Designing a nanobody against Cu-Zn superoxide dismutase

The target is a eukaryotic Cu-Zn superoxide dismutase: MVKAVAVVRGDSTVKGIVTFEQASESEPTTVSWEISGNDPNALRGFHIHQFGDNTNGCTSAGPHFNPFGKNHGAPEDSERHVGDLGNITTDANGVAKGAKQDSLIKLFGENSILGRTVVVHSGTDDLGKGGHPDSLKTGNAGGRPACGVIGFSS

The starting nanobody, numbered sequentially along its chain, is: QVQLQESGGGLVQAGGSLRLSCAASGSISSLLLVGWYRQAPGKQRELVAHSFRGSSTEYADSVKGRFTISRDNAKNTVYLQMNSLKPEDTAVYYCNAARKTSGGKEYKYWGQGTQVTVSS

Every structure and binding outcome here is a computed prediction, with no laboratory measurement behind it.

What happens with A98L, which enlarges a side chain in the nanobody's CDR3 that has no consistent contact with the target? The change is predicted to boost binding greatly, and this variant becomes the baseline. The leucine rests against target T124, probably filling space that alanine leaves empty. Elsewhere, binder K100 gains packing against target N140, while binder S56 loses its hydrogen bond to target K129.

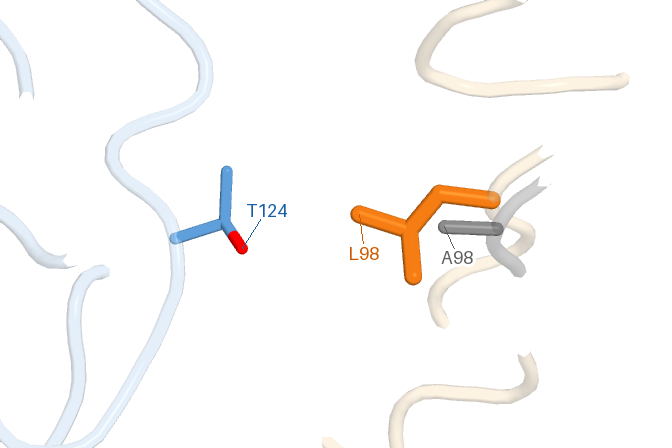
A98L beside target T124, with the old side chain in gray, the new one in orange and the target residue in blue. These views use one predicted model apiece and draw its polar contacts as dashes; only those that persist from model to model count as bonds in the text.

Binder S102, also in CDR3, hydrogen-bonds through its backbone to target H132. What does S102A do? Predicted binding is essentially unchanged, so the baseline keeps serine. The alanine only grazes target H132 and N140, and the result suggests that the serine hydroxyl contributes little.

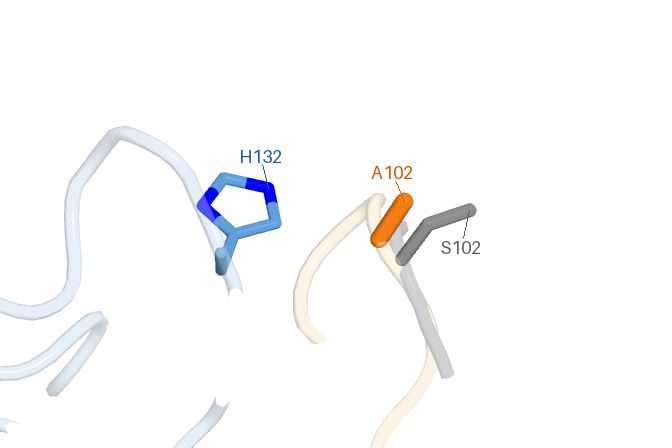
S102A beside target H132.

How does the pair L33V and K108N fare, given that L33 in CDR1 just brushes target L43 and K108 in CDR3 hydrogen-bonds to the backbone of target P40 and N41? This variant is predicted to bind better, and both changes carry forward. The valine packs against target L43, the asparagine has no lasting contact, and binder R53 adds a hydrogen bond to the backbone of target K129. A snugger hydrophobic fit may outweigh the lysine's lost bonds, though neither change can be credited alone.

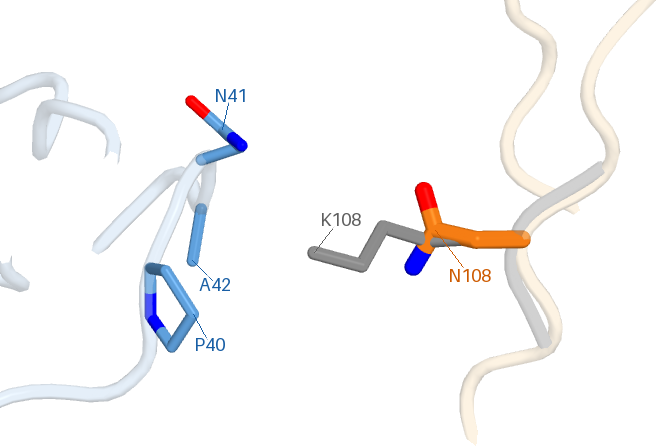
K108N beside target P40, N41 and A42.

In CDR3, K100 hydrogen-bonds to the backbone of target T124 and N140 and also lies against the latter. What follows from K100T? A large predicted loss, and lysine stays. The variant cannot be placed reliably on the target. Threonine is probably too short to reach the backbone carbonyls available to lysine's terminal amine.

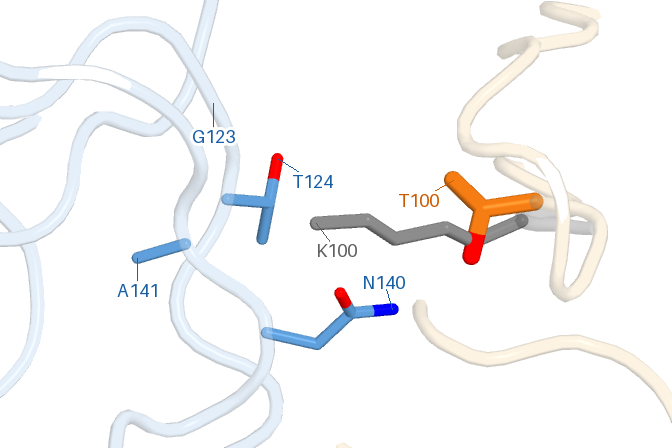
K100T, laid onto the baseline's pose, with target G123, T124, N140 and A141.

What about V33W with R53M, where the valine contacts target L43 and the CDR2 arginine hydrogen-bonds to the backbone of target K129 and G130? The pair is predicted to bind far worse and is dropped. No dependable bound arrangement emerges. Tryptophan may crowd the site, and methionine cannot donate arginine's hydrogen bonds, so either could be responsible.

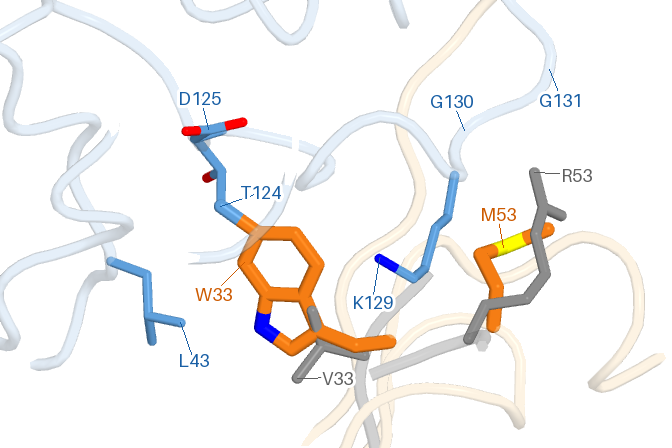
R53M and V33W among target L43, T124, K129, G130 and their neighbors.

Binder L98 and E106 both lean on target T124, and the glutamate also hydrogen-bonds to its backbone and side chain. Where do L98G and E106N lead? Together they are predicted to diminish binding sharply, leaving the baseline in place. The modelled complex is uncertain. Glycine removes the leucine's packing surface and asparagine has less reach than glutamate, which plausibly loosens CDR3's hold on the threonine.

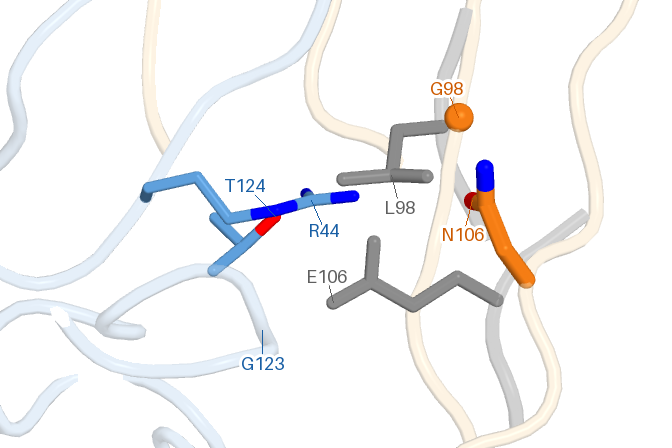
E106N and L98G, laid onto the baseline's pose, with target R44, G123 and T124.

What if R53G and K100L come together, replacing the arginine bonded to target K129 and G130 and the lysine bonded to target T124 and N140? The predicted loss is large, and neither change is kept. The nanobody has no convincing placement. Neither new side chain can donate a hydrogen bond, so two links to the target's backbone probably fail at once.

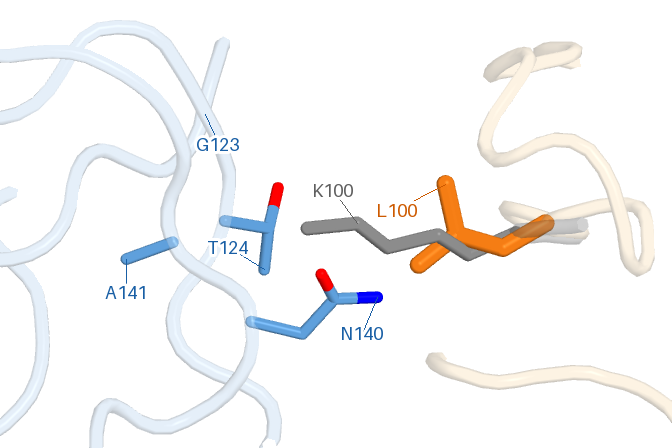
K100L, laid onto the baseline's pose, with target G123, T124, N140 and A141.

In the baseline, S56 of CDR2 hydrogen-bonds to target E76, while binder E106 bonds to and packs against target T124. How do S56I and E106L affect things? The variant is predicted to bind much worse and is set aside. Its position on the target is unresolved. Hydrophobic side chains may leave polar partners unsatisfied at both sites, but their separate costs are unknown.

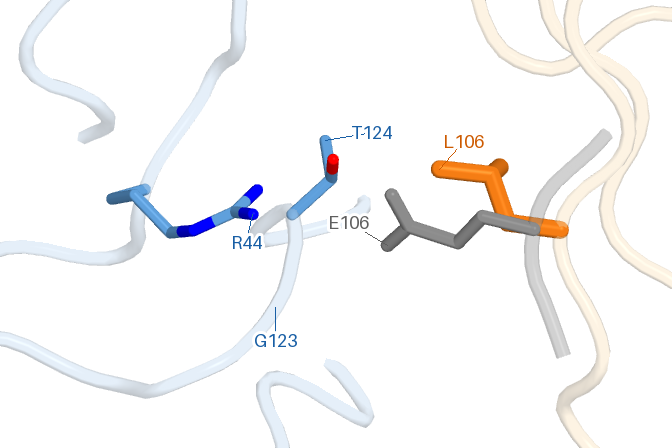
E106L, laid onto the baseline's pose, with target R44, G123 and T124.

What comes of S55G and E58D in CDR2, where the serine has no regular partner and the glutamate lightly touches target L43 and T89? A predicted gain, which makes this the new baseline. The glycine has no regular partner either, and the aspartate only skims target T89. Binder L32 regains packing against target T124, while binder R53 loses its bond to target K129. The direct contacts do not explain the gain; perhaps the loop settles more comfortably.

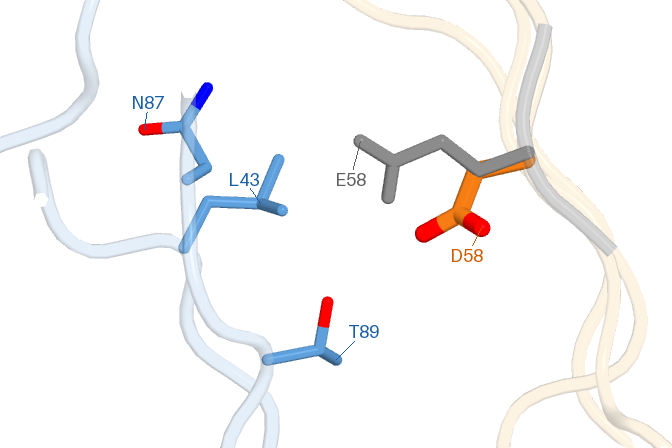
E58D beside target L43, N87 and T89.

The ring of F52 in CDR2 sits against target L43 and L127. How does the larger ring of F52W compare? It is predicted to diminish binding greatly, so phenylalanine remains. Tryptophan touches both leucines and adds target T124, and binder E106 forms a salt bridge with target R44. However, binder V33 and Y37 lose their packing against target L43 and N41, respectively. The extra bulk seems to shift the nanobody at its neighbors' expense.

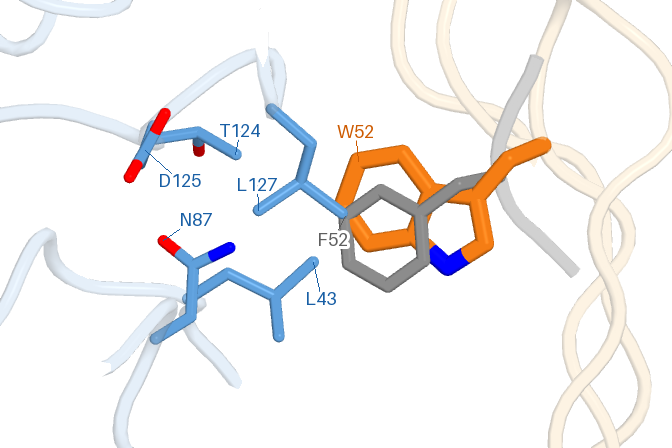
F52W among target L43, N87, T124, D125 and L127.

What do two tyrosines do, V33Y and R53Y, in place of the valine against target L43 and the arginine bonded to the backbone of target G130? Predicted binding is far worse, and the baseline stands. Binder Y33 contacts target L43 and T124, but Y53 merely brushes target K129. Binder E106 pairs with target R44, while framework L47 comes off target T89. Crowding at one site and a missing hydrogen bond at the other are both plausible causes.

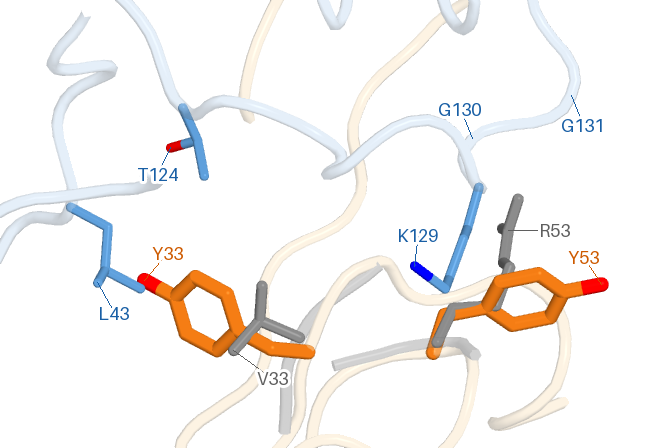
V33Y and R53Y among target L43, T124, K129, G130 and G131.

And V33I, which adds just one carbon to the side chain resting on target L43? It brings a large predicted loss and is not kept. Isoleucine still meets that leucine, yet binder L32 and L47 lose their packing against target T124 and T89, respectively. Apparently even a little extra volume here disturbs how the wider surface seats.

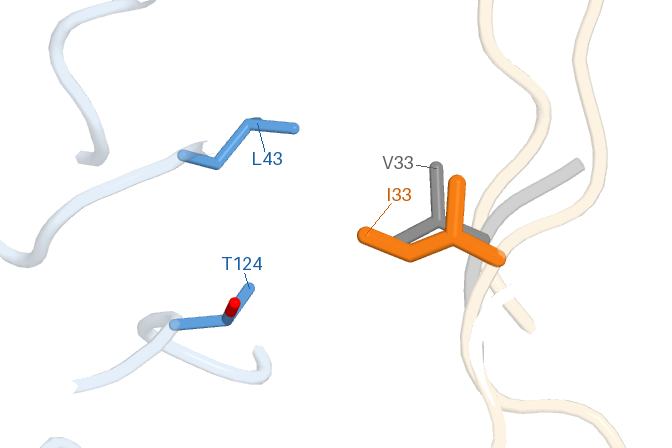
V33I beside target L43 and T124.

What happens in the other direction, when V33A trims the valine that contacts target L43? This variant is predicted to bind worse, so valine stays. Alanine makes no sustained contact, and binder K100 stops packing against target N140. The position appears to need enough side chain to reach the target leucine, and little more.

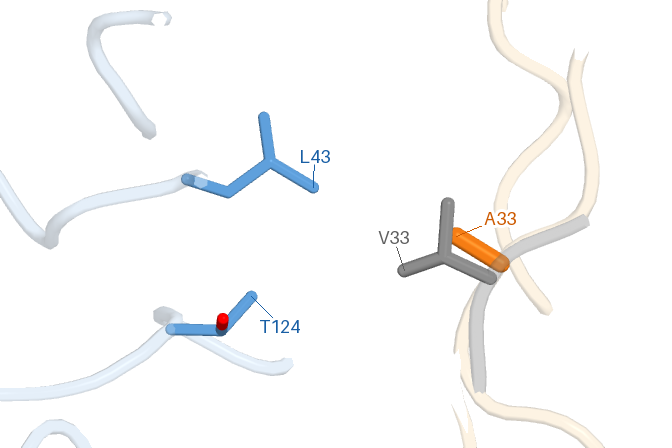
V33A beside target L43 and T124.

G54 in CDR2 makes only glancing contact with target K129. What is the effect of G54Y? The change is predicted to diminish binding, and glycine is retained. The tyrosine lies against that lysine, and binder E106 gains a salt bridge to target R44. These added contacts do not account for the loss; the loop may prefer a backbone shape that comes easily to glycine.

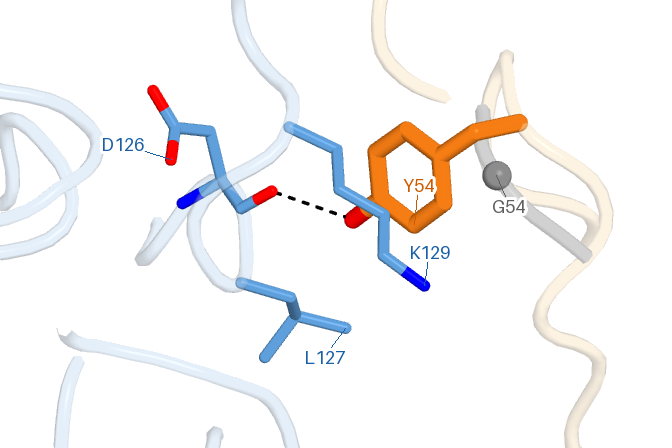
G54Y beside target D126, L127 and K129.

How do R53L and L98H play out, replacing the arginine bonded to target G130 and the leucine against target T124? The result is a predicted loss, and both are discarded. Binder L53 scarcely reaches target K129 and G130, binder H98 packs against target L43 instead of T124, and binder H50 picks up target T89. The missing backbone bond, a more polar residue in the leucine's place, or both may be the cause.

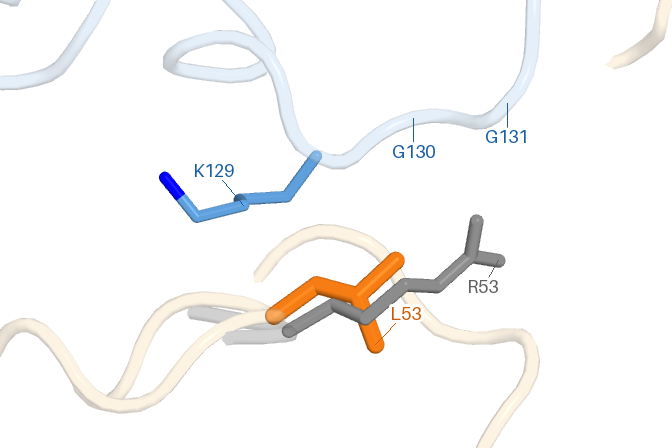
R53L beside target K129, G130 and G131.

L32 in CDR1 lies against target T124 and D126, while binder G54 grazes target K129. What do L32G and G54A produce? The variant is predicted to bind far worse and is not adopted. No trustworthy complex is obtained. Losing the leucine probably opens a gap, and alanine may restrict the CDR2 loop, but the two effects cannot be separated.

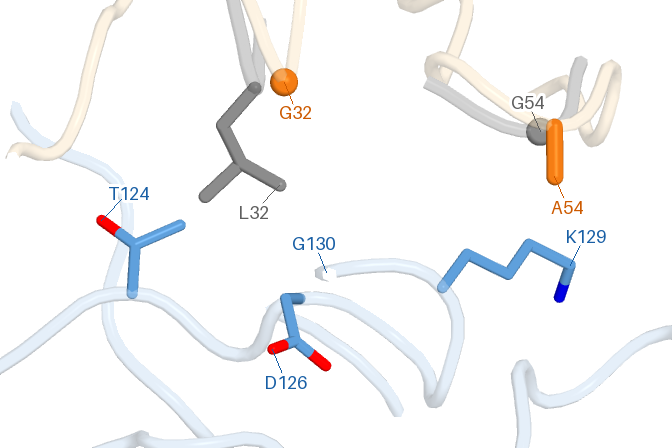
L32G and G54A among target T124, D126, K129 and G130.

The best design overall carries L33V, S55G, E58D, A98L and K108N. It has a confidently modelled interface and is predicted to bind far better than the start. Its sequence is: QVQLQESGGGLVQAGGSLRLSCAASGSISSLLVVGWYRQAPGKQRELVAHSFRGGSTDYADSVKGRFTISRDNAKNTVYLQMNSLKPEDTAVYYCNALRKTSGGKEYNYWGQGTQVTVSS

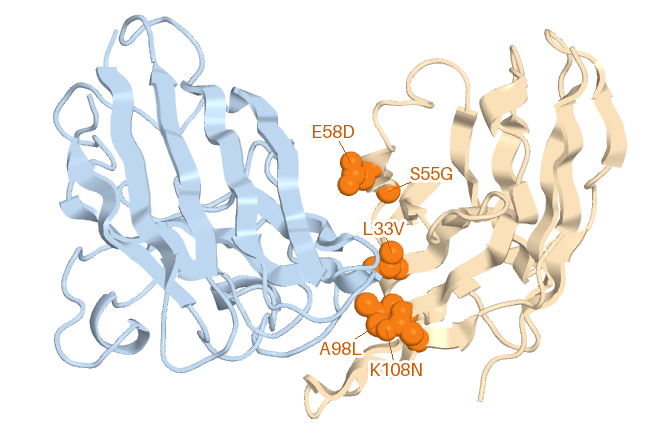
The whole final complex, with the target in pale blue, the binder in pale orange and the side chains that differ from the start as orange spheres.

What, then, does this target want? The predictions favor closely sized hydrophobic side chains around target L43, T124 and L127. On the binder, that means valine at 33, phenylalanine at 52 and leucine at 98, supported by L32 and H50. Framework Y37, Q44 and L47 extend the interface to target N41, A92, N93 and T89.

They also favor long polar side chains that reach the target's loop backbone: binder K100 to target T124 and N140, binder E106 to target T124, and binder R53 to target G130. The case is clearest for the lysine, since the other two are changed only in pairs. In CDR2, small residues appear to suit positions 54 to 56, with the serine bonding to target E76.

The predictions argue against removing those hydrogen bonds, adding bulk at binder positions 33, 52 or 54, and shrinking 33 to alanine. Even a new contact or salt bridge can accompany weaker predicted binding, so a side chain should fit its own site while leaving its neighbors seated.